# Fitting a binder's sheet against a YciI family protein

How do you grip a helix whose exposed face offers few large side chains? This site on a YciI family protein sets glycines and an alanine beside a phenylalanine and some polar residues, with loops and strands alongside. A 90-residue minibinder has to cover that uneven surface with a β-sheet. Every structure and outcome here is a computed estimate, presumably reasonable but never measured.

Target sequence: MRYLILLKSDGDFGMPPTELFTAIGELGAEAVAAGVFVETGGLAPLDGSTLVTLAGGEITVSSEFEQSPAETVAAYTIYDVESVEEVVAWTERFFEVHRKHWPVWSGKAEIRQIFNGM

Starting binder: GERLHVHLVLFRVDGEPSVEVEVTPDDDDELEVTVTPVELVEVDDDVFVVVIEATAGDREFAVTLLIVDGEIRFAFYFPGDFDVDVELEN

Target residues are always identified as such; all others belong to the binder. Each mutant is made from the best design so far, the incumbent, and compared with it.

## Strands 6 and 7

What is the binding outcome of Phe74→Glu together with Phe76→Leu?

Result: A predicted reduction, so the starting design stays. On strand 7, Phe74 lies against target Gly28, Phe37 and Thr40, and glutamate loses the glycine. Leu76 rests on target Thr40, which Phe76 only grazed. Elsewhere, Glu60 leaves target Met15, and Thr64 loses its hydrogen bond to the backbone of target Phe21. A charge in this largely nonpolar spot is plausibly costly, though either mutation could be responsible.

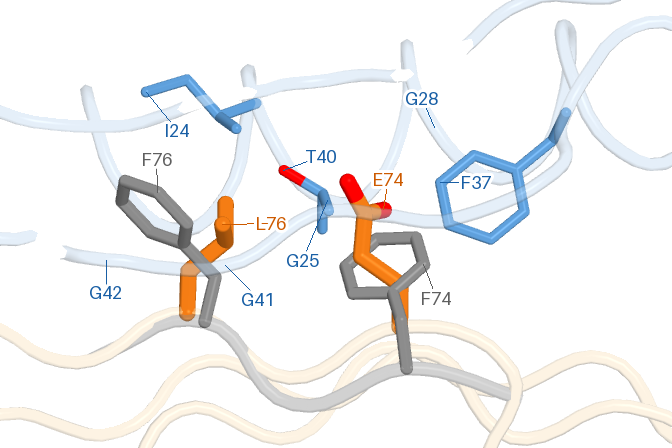
Phe74→Glu and Phe76→Leu near target Gly28, Phe37 and Thr40, with old side chains gray, new ones orange and target residues blue. Here and below, any dashes link polar atoms that lie close in one sampled model; the text counts only contacts that most of the models share.

Is binding better after Leu66→Phe and Ala75→Gly, or not?

Result: It is predicted to be far worse, and both are dropped. Leu66, on strand 6, touches target Ala29 and Val32; phenylalanine adds target Gly28. Gly75 gives up a faint contact with target Thr40, and the same Glu60 contact and Thr64 hydrogen bond disappear. The ring may displace the sheet, or glycine may loosen strand 7.

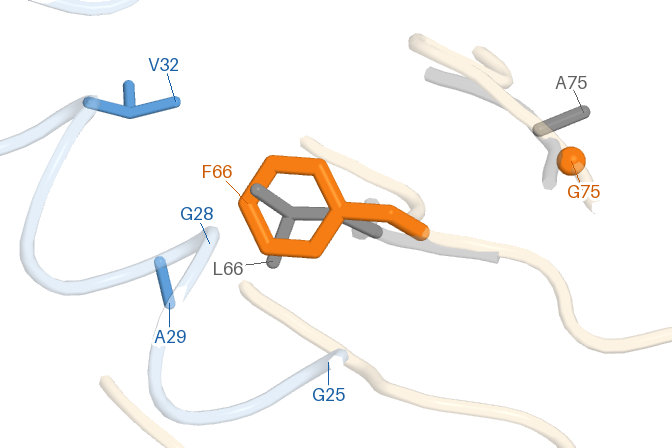
Leu66→Phe and Ala75→Gly with target Gly25, Gly28, Ala29 and Val32.

Would you say Phe78→Asp tends to improve binding or spoil it?

Result: It tends to spoil predicted binding, so Phe78 stays. From strand 7, both side chains reach target Met15 and Pro16, in a loop, and target Phe21, in the helix. With the partners unchanged, chemistry is the likely explanation: a carboxylate gives up water and gets little back from these hydrophobic neighbours.

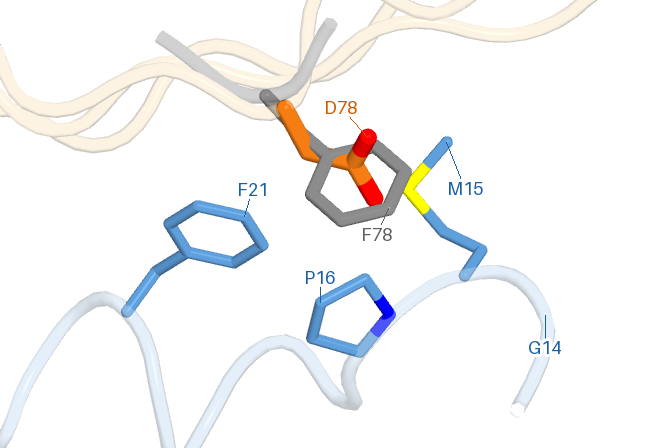
Phe78→Asp beside target Gly14, Met15, Pro16 and Phe21.

## Along the target helix and its flanking loops

Does Val41→Asn favour binding or disfavour it?

Result: Neither, the prediction suggests, and valine is retained. Val41, on strand 4, only brushes target Thr22 and Glu26, and asparagine brushes just the threonine. Phe76 gains a contact with target Phe21 to no evident benefit. Position 41 seems too peripheral for this change in polarity to matter.

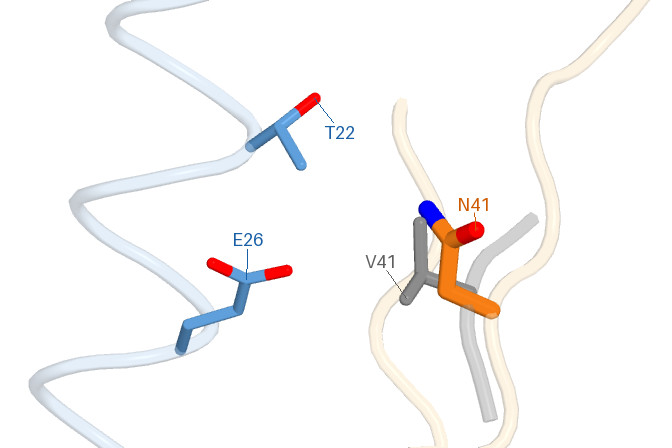
Val41→Asn near target Thr22 and Glu26.

Is binding to the target enhanced by Ala62→Ile?

Result: Yes, predicted binding is enhanced, and this mutant becomes the incumbent. On strand 6, alanine reaches only target Phe21, whereas isoleucine also reaches target Met15 and Pro16. Nearby, Thr64 now meets target Ile24, and Phe76 meets target Phe21. The larger side chain probably fills spare room in this hydrophobic patch, and its β-branched shape suits a strand.

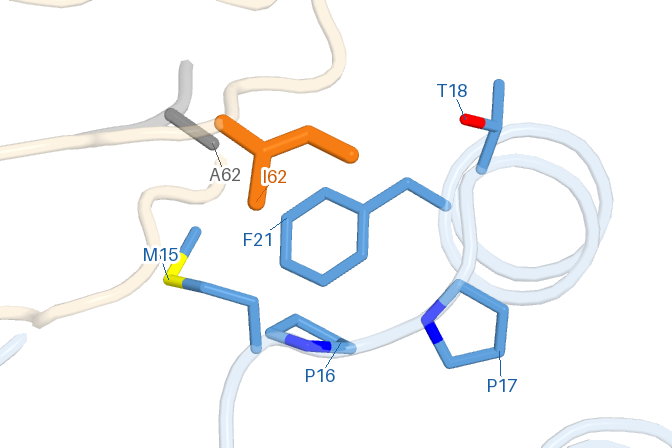
Ala62→Ile among target Met15, Pro16 and Phe21.

How would you characterise the binding outcome of Arg73→Phe?

Result: Impaired binding, as modelled, so arginine stays. From strand 7, Arg73 lies against target Val32 and Phe37 and hydrogen-bonds to the backbone of target Phe37 and Val38. Phenylalanine keeps only the contact with target Val32, while Phe78 loses one with target Trp102. A ring with no hydrogen-bond donor apparently cannot replace arginine's hold on the backbone.

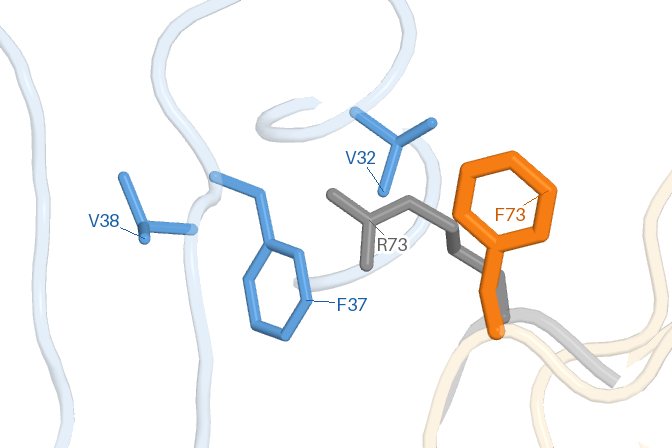
Arg73→Phe beside target Val32, Phe37 and Val38.

What happens to binding with Glu39→Lys?

Result: No meaningful shift is predicted, and the incumbent stands. Glu39, on strand 4, hardly reaches target Thr22, while lysine settles against it. Since even a charge reversal makes little difference, this position probably takes part in no important electrostatic pairing.

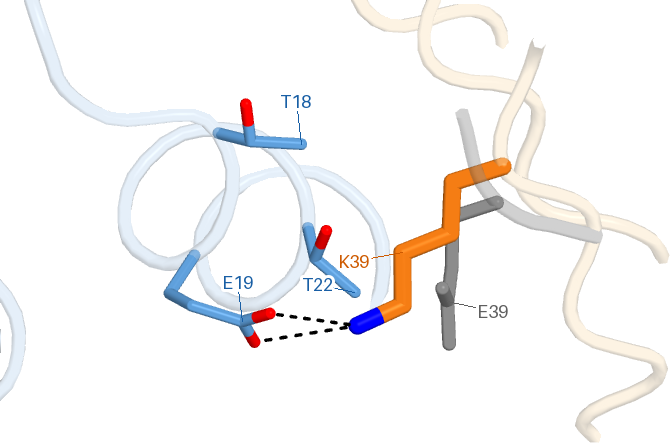
Glu39→Lys near target Thr18, Glu19 and Thr22.

## The sheet opposite the middle of the helix

Do Glu60→Val and Thr64→Ile make binding better, or not?

Result: They do not; it is computed to be far worse, and neither is kept. Both sit on strand 6. Val60 preserves the contact with target Met15. Thr64 touches target Phe21, Ile24 and Gly25 and bonds to the phenylalanine's backbone, but Ile64 merely touches that phenylalanine. Although Glu39 gains target Thr18, Ile62 loses target Pro16, and Phe76 loses target Phe21 and Ile24. Extra bulk at 64 may prop the surfaces apart, though Val60 could share the blame.

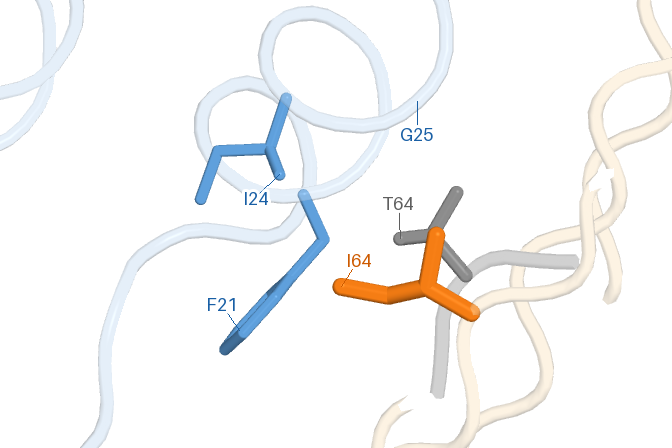
Thr64→Ile facing target Phe21, Ile24 and Gly25.

Can you tell whether Glu39→Gln with Leu66→His tends to improve or spoil binding?

Result: The pair spoils predicted binding badly and is discarded. Gln39 hydrogen-bonds to target Thr22. His66 leaves target Ala29 and Val32 for target Gly25 and Gly28, bonding to the first glycine's backbone. Val43 picks up target Ala29, but Val49 loses target Glu26, Ile62 loses target Pro16, and Thr64 loses its hydrogen bond. The new polar contacts seem not to repay the disturbed packing.

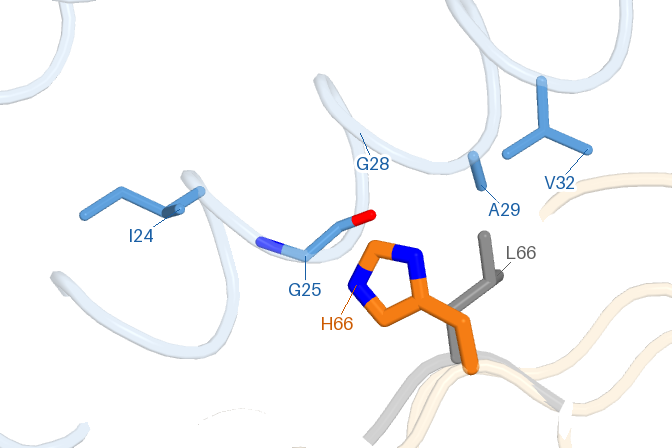
Leu66→His near target Gly25, Gly28, Ala29 and Val32.

Do Val49→Ile and Phe74→Leu favour binding or disfavour it?

Result: They disfavour it in the prediction, and the incumbent holds. Ile49, on strand 5, keeps valine's partners, target Gly25 and Glu26. Leu74 keeps target Phe37 and Thr40 but, like glutamate earlier, misses target Gly28. Glu39 gains a hydrogen bond to target Thr22 as Val51 loses touch with that residue; Ile62 again leaves target Pro16, and Thr64's bond goes. A flat ring may cover a glycine better than leucine can, though this pair cannot prove it.

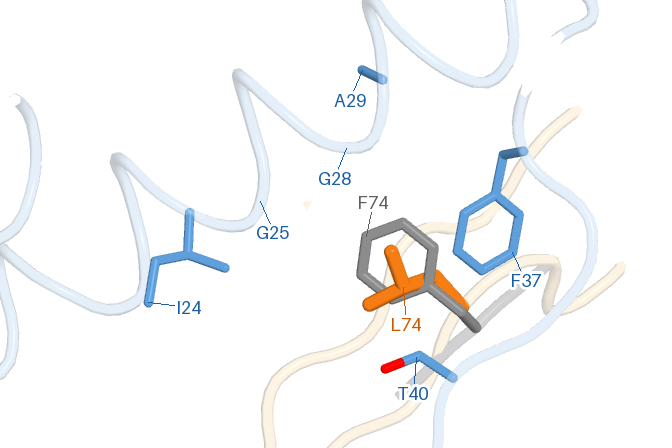
Phe74→Leu beside target Gly28, Phe37 and Thr40.

Is binding enhanced when Val49→Ile comes with Leu66→Phe instead?

Result: No, modelled binding is greatly diminished, and both are rejected. The mutated positions keep their partners, and Glu39 again bonds to target Thr22. However, Ile62 loses target Pro16, and Thr64 loses both its hydrogen bond and target Ile24. Phe66 has now fared very poorly with two different companions, which suggests, without isolating it, that the ring fits badly here.

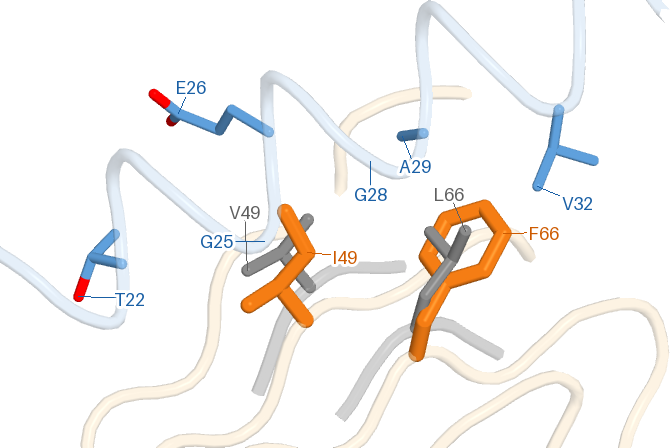
Leu66→Phe and Val49→Ile along target Gly25, Glu26, Ala29 and Val32.

How should we characterise the binding outcome of Thr64→Gly with Ile72→Val?

Result: Improved binding is predicted, and both mutations join the incumbent. Gly64 gives up threonine's hydrogen bond and packing, and only skims target Phe21. Position 72, on strand 7, has no stable target contact before or after. Phe76 gains target Gly25 and loses target Phe94, while Leu66 and Arg73 both leave target Val32.

These contacts, mostly losses, do not readily explain the gain. Removing a side chain may let the helix settle against Phe76, or Val72 may act within the binder's fold. Either way, the Thr64 hydrogen bond that vanishes in several poorer mutants appears dispensable.

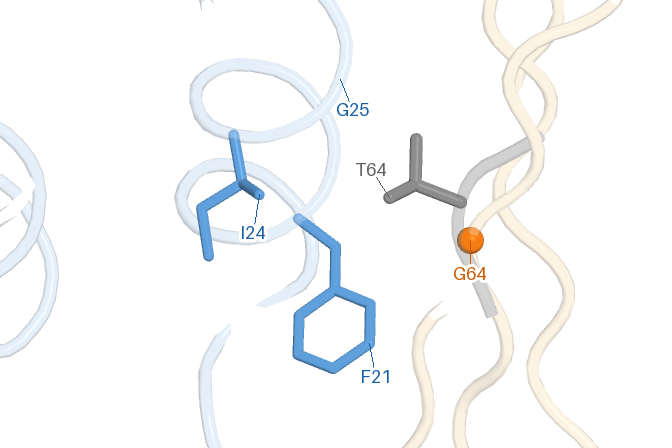
Thr64→Gly opposite target Phe21, Ile24 and Gly25.

## Strands 2 and 8

What is the outcome for binding of Ser18→Ala with Glu87→Asp?

Result: No meaningful shift is expected, and neither is adopted. These positions, on strands 2 and 8 respectively, make no lasting contact with the target in either form. Such conservative changes away from the interface presumably leave it undisturbed.

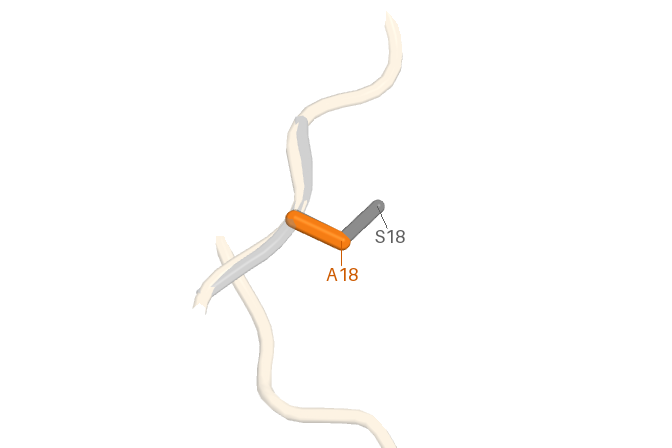
Ser18→Ala on the binder, with no target residue near enough to be drawn.

## Across strands 5, 6 and 7

Is binding better after Val47→Phe and Phe74→Tyr, or not?

Result: Not better but far worse, by prediction, so both are set aside. Val47, on strand 5, grazes target Ala29, whereas phenylalanine covers target Ala29, Val32 and Ala33. Tyr74 keeps all of Phe74's partners, and Leu66 regains target Val32. The added contacts do not explain the decline; crowding at 47 or a poorly satisfied hydroxyl at 74 might.

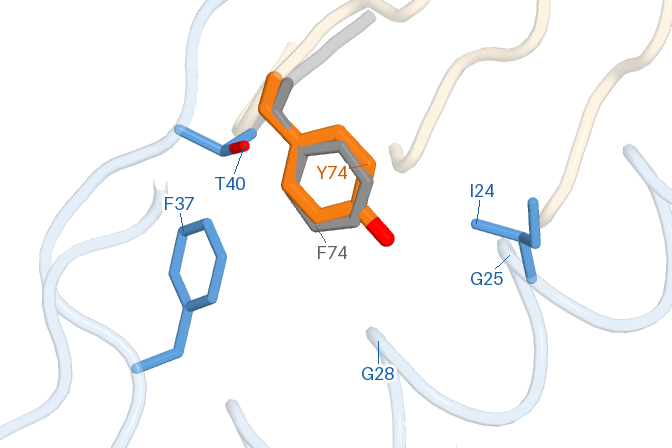
Phe74→Tyr near target Gly28, Phe37 and Thr40.

Would you expect Val49→Pro to improve binding or spoil it?

Result: It spoils computed binding severely, and valine remains. Proline keeps target Gly25 but loses target Glu26. Farther off, Glu53 gains packing against target Thr18, while Glu60, Ile62 and Phe76 lose target Met15, Pro16 and Gly25 respectively. Proline lacks the amide hydrogen that strands use to pair, so a distorted strand 5 could account for such scattered changes.

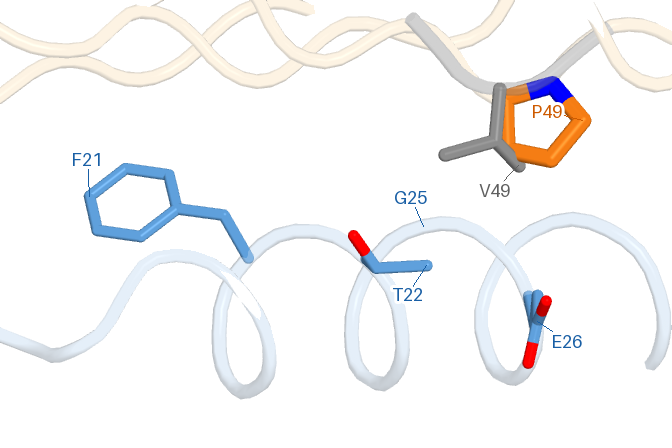
Val49→Pro beside target Phe21, Thr22, Gly25 and Glu26.

Does Leu66→Arg with Ala75→Thr favour binding or disfavour it?

Result: It strongly disfavours predicted binding and is not carried forward. In the incumbent, Leu66 rests on target Ala29 and Ala75 just reaches target Thr40. The mutant cannot be placed reliably on the target, so its contacts are unknown. A long, charged side chain facing alanine is a plausible culprit, though Thr75 may contribute.

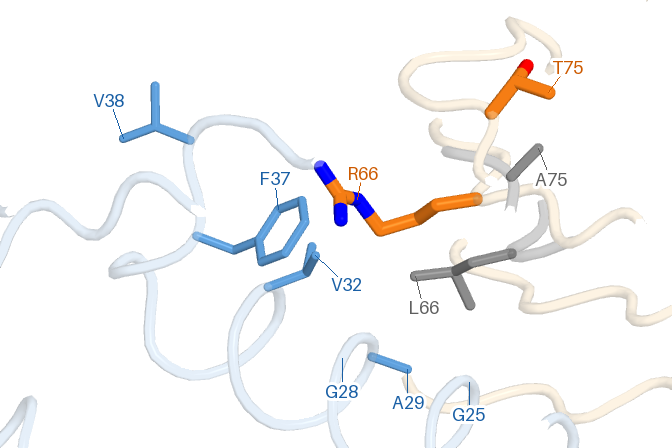
Leu66→Arg and Ala75→Thr with target Gly28, Ala29, Val32 and Phe37.

Is binding to the target enhanced by Phe78→Trp?

Result: No, it is essentially unaltered in the prediction, and Phe78 stays. Tryptophan keeps target Met15, Pro16 and Phe21 and extends to target Gly14. Taken with the aspartate mutant, this suggests that the patch needs a hydrophobic cover and that phenylalanine already supplies enough.

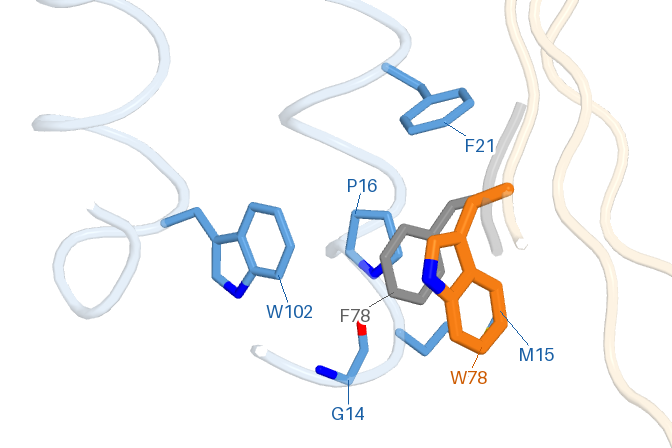
Phe78→Trp among target Gly14, Met15, Pro16, Phe21 and Trp102.

## The whole interface

The best design carries Ala62→Ile, Thr64→Gly and Ile72→Val, and is predicted to bind far better than the starting one.

Final binder: GERLHVHLVLFRVDGEPSVEVEVTPDDDDELEVTVTPVELVEVDDDVFVVVIEATAGDREFIVGLLIVDGEVRFAFYFPGDFDVDVELEN

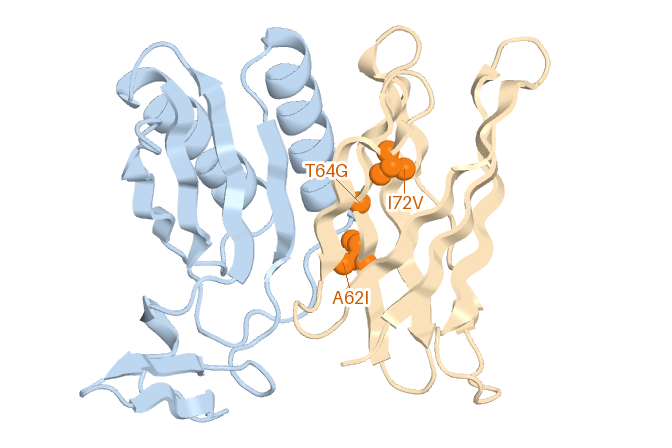
The final complex, with the target pale blue, the binder pale orange and side chains that differ from the start as orange spheres.

What, then, does this target want? At the patch formed by target Met15, Pro16 and Phe21, the predictions favour hydrophobic filling: isoleucine at binder position 62 and an aromatic ring at 78. Along the helix they favour Val49, Leu66 and Phe74, with Val51 and Phe76 completing the modelled surface, and glycine at 64 when accompanied by Val72. The preferences at 64, 66 and 74 rest on paired mutations and are less certain. At the edges, Arg73 is favoured for its bonds to the backbone of target Phe37 and Val38, while Glu53, never varied, bonds to target Thr18.

The predictions argue against charge at 66, 74 or 78, a ring at 66, proline at 49 and the loss of hydrogen-bond donors at 73. They favour side chains that fit while leaving their neighbours' packing largely in place, since an added contact alone is no promise of a better design.